# Shaping a minibinder against a bacterial nucleotidyltransferase family protein

The target is a nucleotidyltransferase family protein from bacteria.

Target sequence: MRPLSSDLREFIHLLNTKSVKYVIVGAWALAFHGRPRYTGDLDIFIAREQDNADRLMEVIEAFGFGQSGIKRDDFLRVDHVIQLGRAPNRIDILTGISGVAFDEAWESREQGSISDVAVFVISRELLIKNKRAANRDKDQADIKLLEKTRPPRS

Starting binder: EDFRLDVRATGNFLYVIVGPARIILLFISDDPEEDERLLQEFREEFNLTDEQFERVLAVYRAARQ

Predicted structure:
Amino acid sequence: MRPLSSDLREFIHLLNTKSVKYVIVGAWALAFHGRPRYTGDLDIFIAREQDNADRLMEVIEAFGFGQSGIKRDDFLRVDHVIQLGRAPNRIDILTGISGVAFDEAWESREQGSISDVAVFVISRELLIKNKRAANRDKDQADIKLLEKTRPPRS
Amino acid sequence: EDFRLDVRATGNFLYVIVGPARIILLFISDDPEEDERLLQEFREEFNLTDEQFERVLAVYRAARQ
């Protein structure tokens, strides 16, 4: 697995320090559960709640984006992507993902480590559910990988 | 199906709304040649029309003054 950049590690650290409700999804979640690979964008699924938006604004300010025009209400919009920057250090903050509600992702979240940074990650089963709902060609391959690498215990 | 593009400068950033559901922050850096190269990549990624891209450049260049 390619290590996270220092900016991405700092952002996750701030999410934890400010007690933001989030789970990692997308390519980094696939790497966490499946085979470690190099990966691109950091995809962060967040609770669309007033207190969480306030905490996210603290993260935005601490990360140096306080004058960026991002507002608390941007994190409360339904099914939105707030994209910070562009590759290779792109962060996408998601208020919705296909087929999975935030509350169920939060209740079944897994705690682990990526590049020595503590993270909350979507469960394997909900990542499969998300990819089935998205139903693209590459998602079908990802589902097979996730099913093939499932631990033998229930 | 109106492809929405709204752009404004704030601090060292362009705050851009693209389509119905995406907000994008782009940097205004100390290197205008690199900035404009990255804006071309942005144009290509979202298939901006010439008119849309000229609006992005106009906001960017005004912010640098």

All structures and binding effects described here are computed predictions, not measurements.

## The binder's strands and first helix

Q: Step 1 makes the mutation Y15T in the binder's second strand. Y15 rests against target G69 and I70 and hydrogen-bonds to D74. How does threonine fare?

A: Predicted binding is far weaker, and the binder cannot be placed reliably on the target. Threonine is probably too short to reach the surface the ring covers. The starting binder remains the working design.

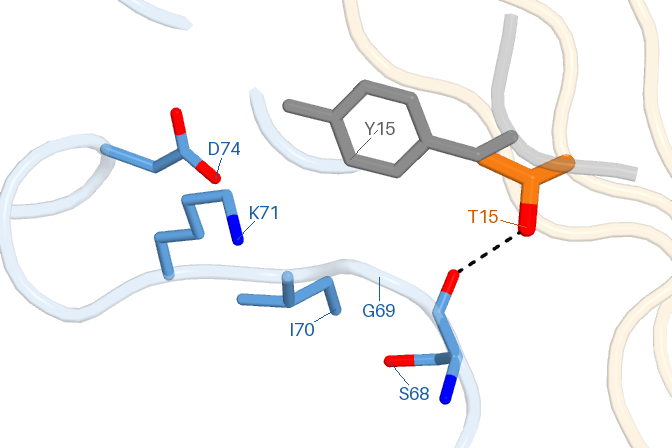
Y15T near target G69, I70 and D74, with the old side chain gray, the new one orange and target residues blue. The close-ups each come from a single predicted structure, whose polar contacts are dashed; the text goes by what most predictions agree on, which may be fewer bonds.

Q: Step 2 tries L25I in the third strand. L25 sits against target F65, S68, I70 and L84, while its backbone pairs with Q83 and G85. Does moving a methyl branch matter?

A: Yes, predicted binding is much stronger, and L25I enters the working design. I25 has the same partners, and binder Y15 loses touch with target I70, so the contacts do not explain the gain. Isoleucine's beta branch may favor the strand conformation or fit this largely hydrophobic patch more closely.

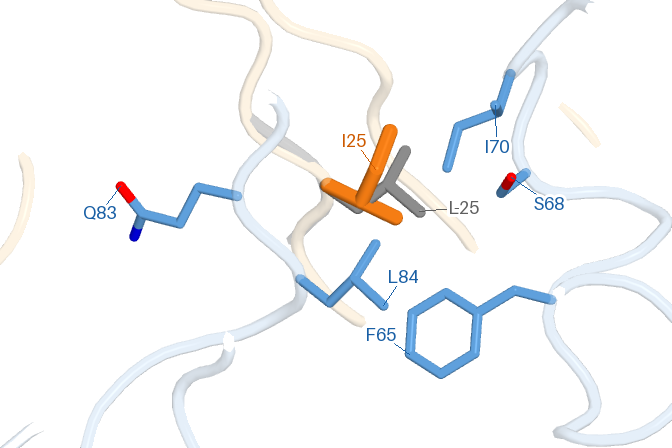
L25I among target F65, S68, I70, Q83 and L84.

Q: Binder E41, in the first helix, only grazes target R86. What does E41P do in step 3?

A: It makes predicted binding far weaker and is discarded. P41 has no lasting target contact, and binder F27 loses its packing against target F65. Proline likely distorts the helix and disturbs the strand that meets the target.

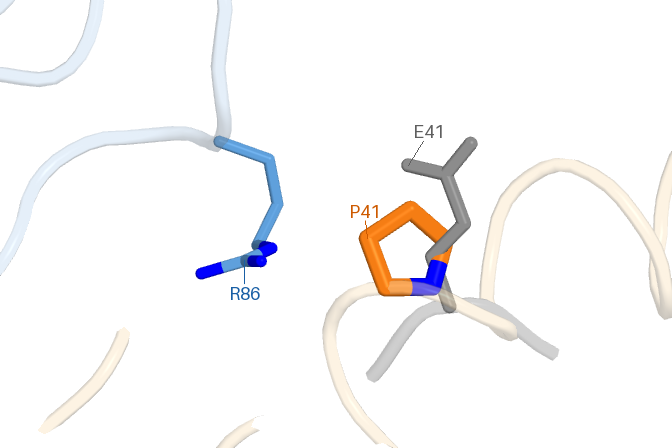
E41P with target R86.

## The pairing strand and its neighbors

Q: Step 4 combines A21T and I23P. Loop residue A21 touches target H80 and pairs with the V81 backbone. I23, in the third strand, lies against target D74 and I82 and pairs with the V81 and Q83 backbones. What happens?

A: Predicted binding weakens sharply, no dependable bound structure emerges, and neither mutation is kept. Proline lacks the amide hydrogen used in strand pairing, making it the likelier cause, though the two effects are not separated.

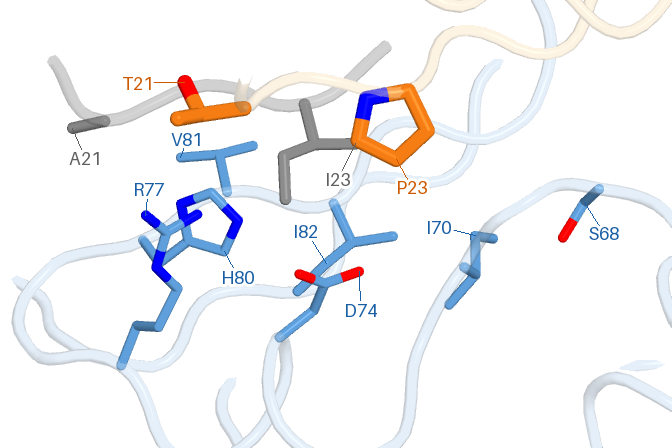
A21T and I23P near target D74, H80, V81 and I82.

Q: Step 5 introduces R22E and F42D. In the third strand, R22 touches target V81, hydrogen-bonds to Q83 and forms a salt bridge with D92, close to the similarly charged R90. Binder F42, in the first helix, leans on target R86. How do acids fare here?

A: The pair gives far weaker predicted binding and an uncertain placement, so it is dropped. E22 may repel target D92, or losing the F42 ring may loosen the binder's fold.

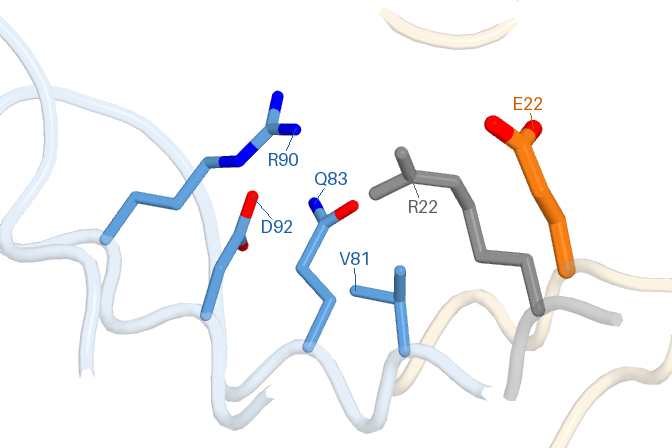
R22E, laid onto the earlier design's pose, with target V81, Q83, R90 and D92.

Q: Step 6 makes I23V and I24L in the same strand. The I23 side chain meets target D74 and I82, and I24 meets target Q83. What follows?

A: Predicted binding is weaker, and the working design stands. V23 keeps its backbone bonds and target I82 but loses D74, while L24 still touches target Q83. Binder T10 also releases target Q67 and S68, and binder Y15 shifts from target G69 to S68. The neighboring strands may be settling less favorably.

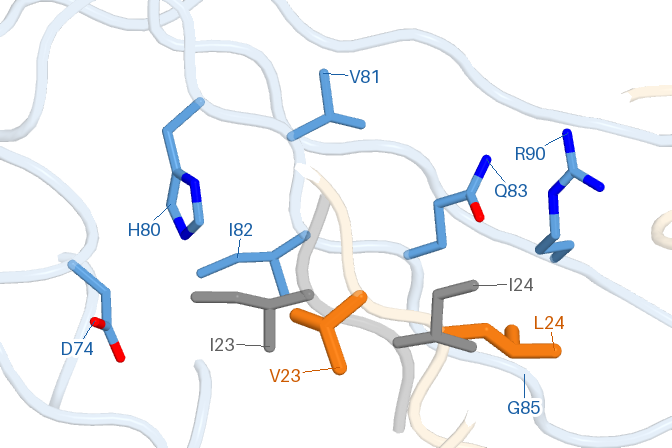
I23V and I24L beside target D74, V81, I82 and Q83.

Q: Step 7 tests R22A, trimming the side chain that contacts target V81, Q83 and D92 and lies near R90. What is the effect?

A: Predicted binding is about the same, and R22 stays. A22 only brushes target H80 and V81. Target R86 loses binder L26 and E45 but gains F27, and binder Y15 regains target I70. Arginine's favorable contacts may be roughly offset by repulsion from target R90.

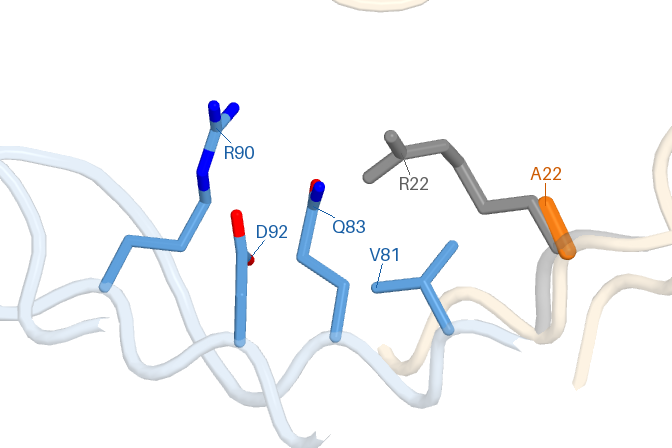
R22A with target V81, Q83, R90 and D92.

Q: In the first helix, binder L38 just reaches target R86. How does L38Y fare in step 8?

A: It leaves predicted binding essentially unchanged and is not adopted. Y38 lies against target R86, which gains a salt bridge to binder E34 but loses its bridge to E45 and its contact with L26. This looks like an even trade.

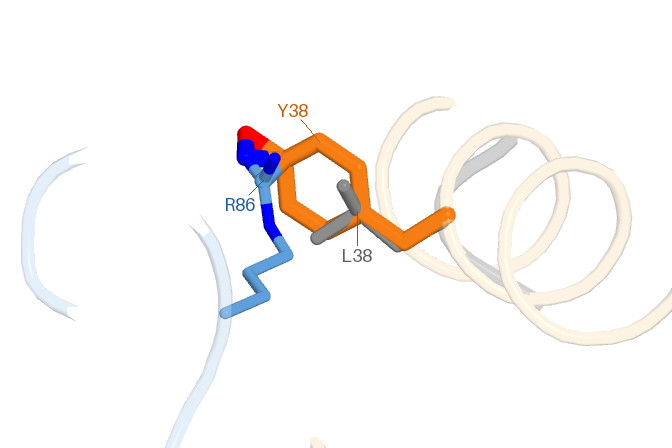
L38Y beside target R86.

Q: Step 9 makes I23V alone, removing a methyl group from the residue that rests on target D74 and I82. What happens without I24L?

A: Predicted binding is far weaker, so I23 stays. V23 retains the backbone bonds to target V81 and Q83 but loses both side-chain contacts, suggesting that strand pairing needs support from packing. The milder loss in step 6 hints that L24 partly compensates for valine.

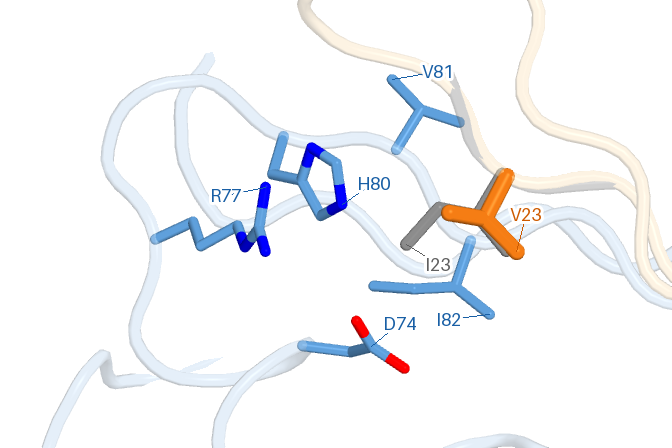
I23V near target D74, R77, V81 and I82.

## Around the target's Q67–G69 loop and V81–R86 stretch

Q: Step 10 pairs T10L with Y15R. In the first strand, T10 hydrogen-bonds to the target Q67 backbone and touches S68. Binder Y15 touches target G69 and bonds to D74. How does the pair do?

A: Weaker predicted binding rules it out. L10 touches target S68 but has no hydroxyl to bond with Q67. R15 contacts target G69 and bonds to its backbone instead of to D74. Either mutation could contribute.

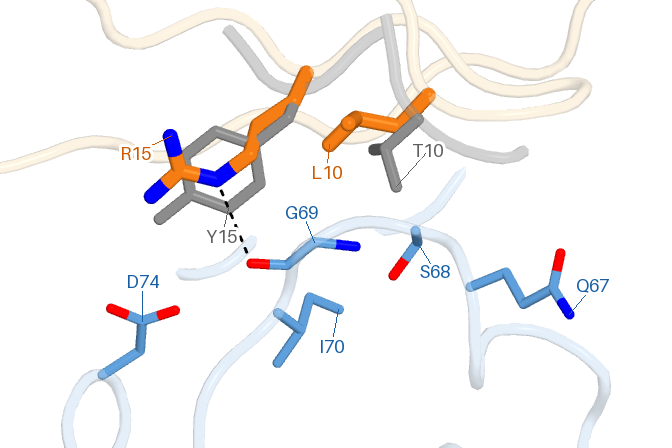
T10L and Y15R with target Q67, S68, G69 and D74.

Q: Step 11 tries R22L, putting a hydrophobic residue where arginine meets target V81, Q83 and D92. What results?

A: Predicted binding is weaker, and the mutation is set aside. L22 keeps only target V81, while binder L26 and E45 lose target R86. Alanine gives up the same interactions without penalty, so the cost may come from leucine's branched, nonpolar bulk among polar neighbors.

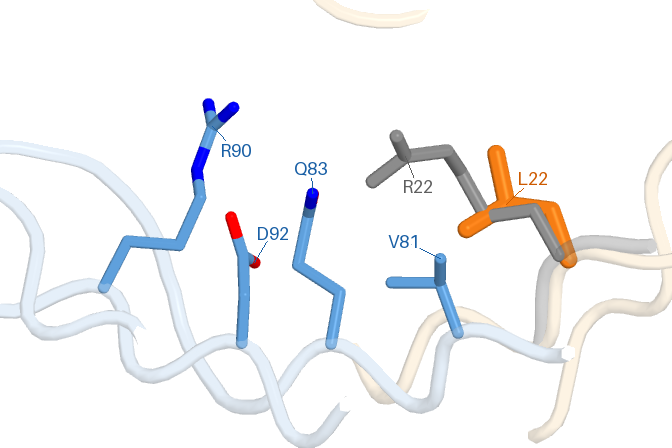
R22L near target V81, Q83, R90 and D92.

Q: Step 12 combines I23F and F42L. I23 contacts target D74 and I82, and F42 contacts target R86. What comes of moving the aromatic ring from helix to strand?

A: Much weaker predicted binding, and both mutations are dropped. F23 holds only its backbone bonds, and L42 skims target Q83 and R90. Binder T10 and Y15 shift as in step 6. The ring may fit position 23 poorly, although F42L could share the blame.

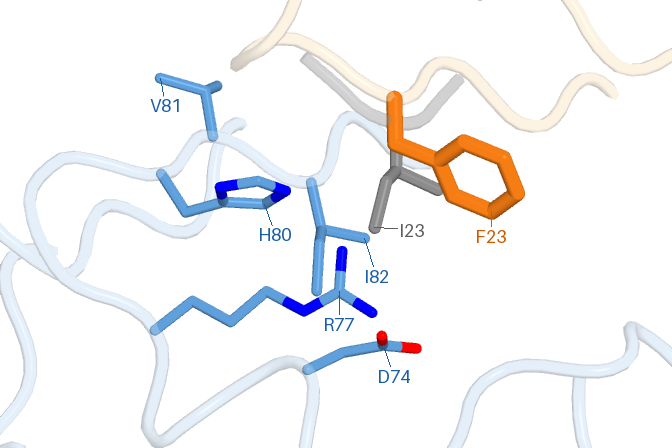
I23F beside target D74, R77, V81 and I82.

Q: Binder F46, in the first helix, lightly touches target Q83 and R86. Step 13 enlarges it with F46W. Does that matter?

A: Predicted binding hardly moves, and F46 is retained. W46 makes no persistent target contact. Binder L26 and E45 lose target R86, while binder Y15 gains target I70 and binder R22 is no longer near target R90. These shifts may balance out.

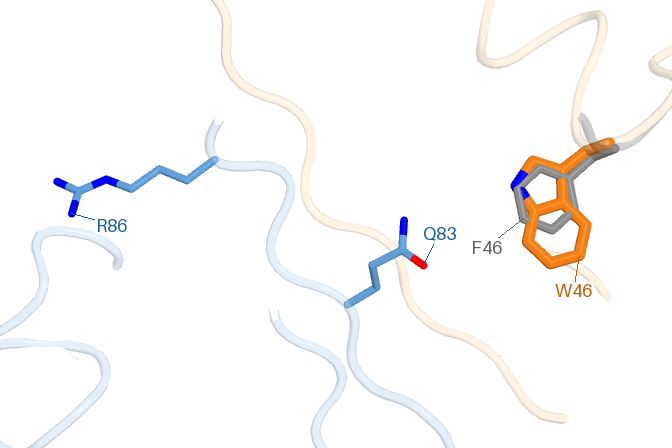
F46W with target Q83 and R86.

Q: Step 14 makes T10L alone, replacing the threonine that bonds to the target Q67 backbone and touches S68. How does it fare?

A: Predicted binding is weaker, so T10 stays. L10 merely grazes target Q67, S68 and G69. Hydrogen bonds from binder Y15 to target D74 and from binder P20 to target H80 also disappear. The threonine hydroxyl probably helps anchor the target loop, and its loss could account for step 10.

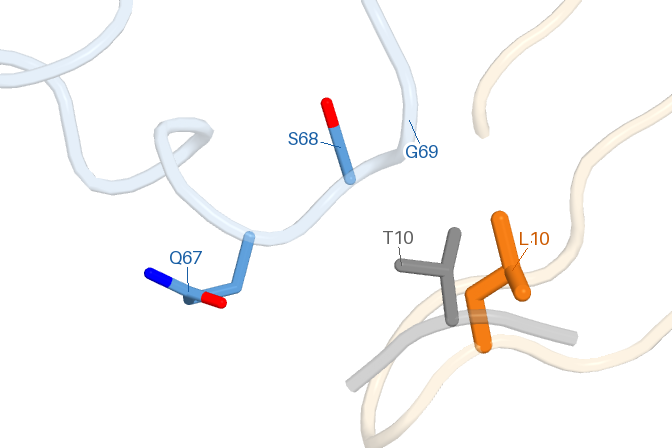
T10L near target Q67, S68 and G69.

## The binder's loop and the interface rim

Q: Step 15 brings A21N and I24V. A21 touches target H80 and pairs with the V81 backbone, while I24 rests on target Q83. What is the outcome?

A: Predicted binding is stronger, and both mutations join L25I in the working design. N21 keeps alanine's contacts and adds a hydrogen bond to the target D79 backbone, and V24 still meets target Q83. Binder Y15 and I23 gain target I70 and R77, respectively, while binder P20 loses its bond to target H80. The new asparagine bond is a plausible reason, but neither mutation is tested alone.

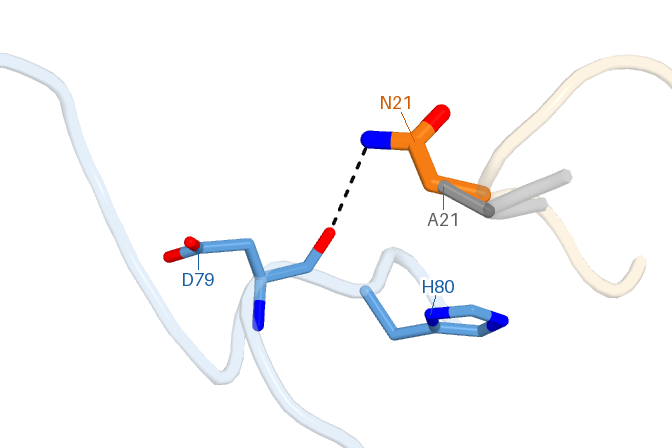
A21N with target D79 and H80.

Q: Step 16 makes D6E and L38T. D6, in the first strand, has no regular target partner, and L38 now lies against target R86. What changes?

A: Predicted binding stays level, and the pair is not kept. E6 still has no steady partner and T38 still touches target R86, suggesting that this contact accepts varied side chains.

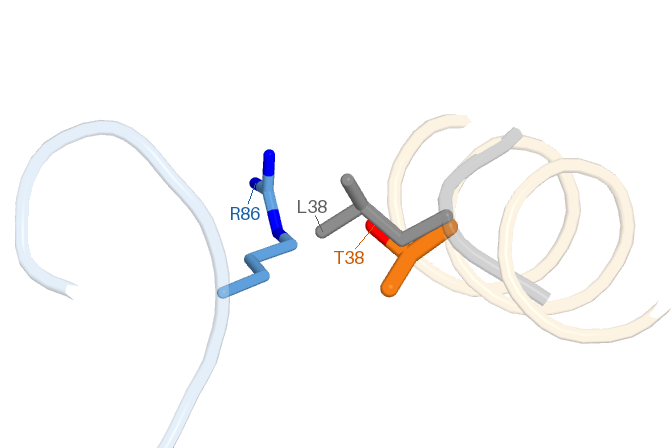
L38T beside target R86.

Q: Step 17 tries P20S in the binder loop, where proline makes only glancing contact with target H80. What does serine do?

A: There is little change in predicted binding, so P20 remains. The S20 backbone bonds to target H80, but binder Y15 and I23 lose target I70 and R77, respectively. The gain and losses may cancel.

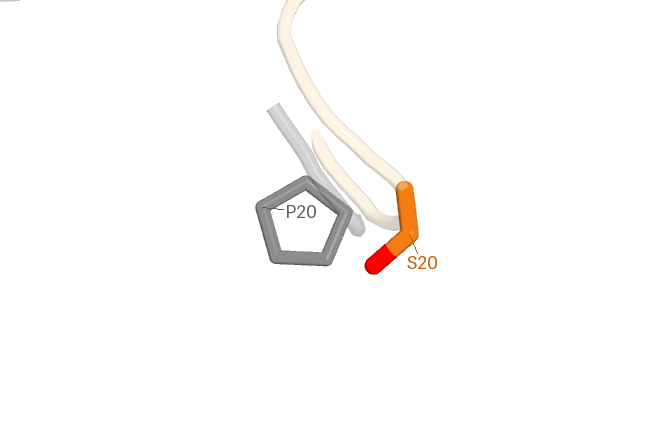
P20S, with no target residue close enough to be drawn.

Q: Step 18 makes Y15H, replacing the ring that covers target G69 and I70 and bonds to D74. How does histidine compare?

A: Predicted binding is similar, and Y15 is kept. H15 touches target G69 and bonds to its backbone, giving up I70 and D74, while binder I23 loses target R77 and I82. The D74 bond thus seems dispensable when another polar ring reaches the loop.

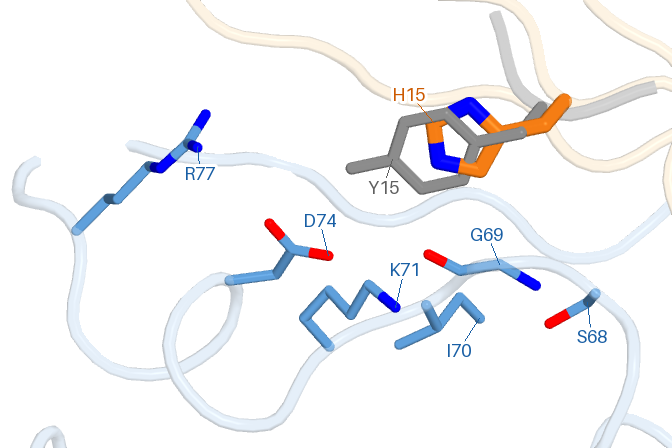
Y15H near target G69, I70 and D74.

## The interface as a whole

The best design comes from step 15 and carries A21N, I24V and L25I. Its predicted binding is far stronger than the starting binder's, and its interface is modelled with confidence.

Final binder: EDFRLDVRATGNFLYVIVGPNRIVILFISDDPEEDERLLQEFREEFNLTDEQFERVLAVYRAARQ

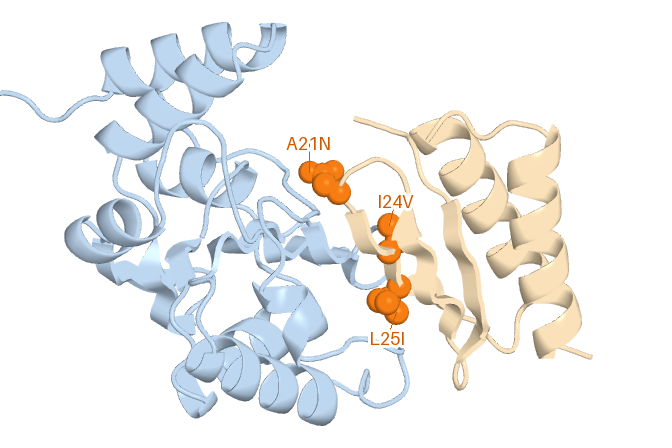
The final complex, with the target pale blue, the binder pale orange and side chains that differ from the start as orange spheres.

The predictions favor a binder whose backbone at positions 21, 23 and 25 pairs with target V81, Q83 and G85. Isoleucine is preferred at 25, against target F65, I70 and L84, and at 23, against target D74, R77 and I82. Asparagine at 21 and valine at 24 are favored as a pair. Along the target's Q67–I70 loop, the binder does best with threonine at 10 and a polar ring, tyrosine or histidine, at 15. Binder position 22 accepts arginine or alanine, and positions 6, 20, 38 and 46 tolerate the substitutions tried.

The predictions argue against leucine at 10 or 22, threonine at 15, valine at 23 and proline at helix position 41. Proline or phenylalanine at 23, glutamate at 22 and replacements for F42 also look unfavorable, though they appear only in paired mutations.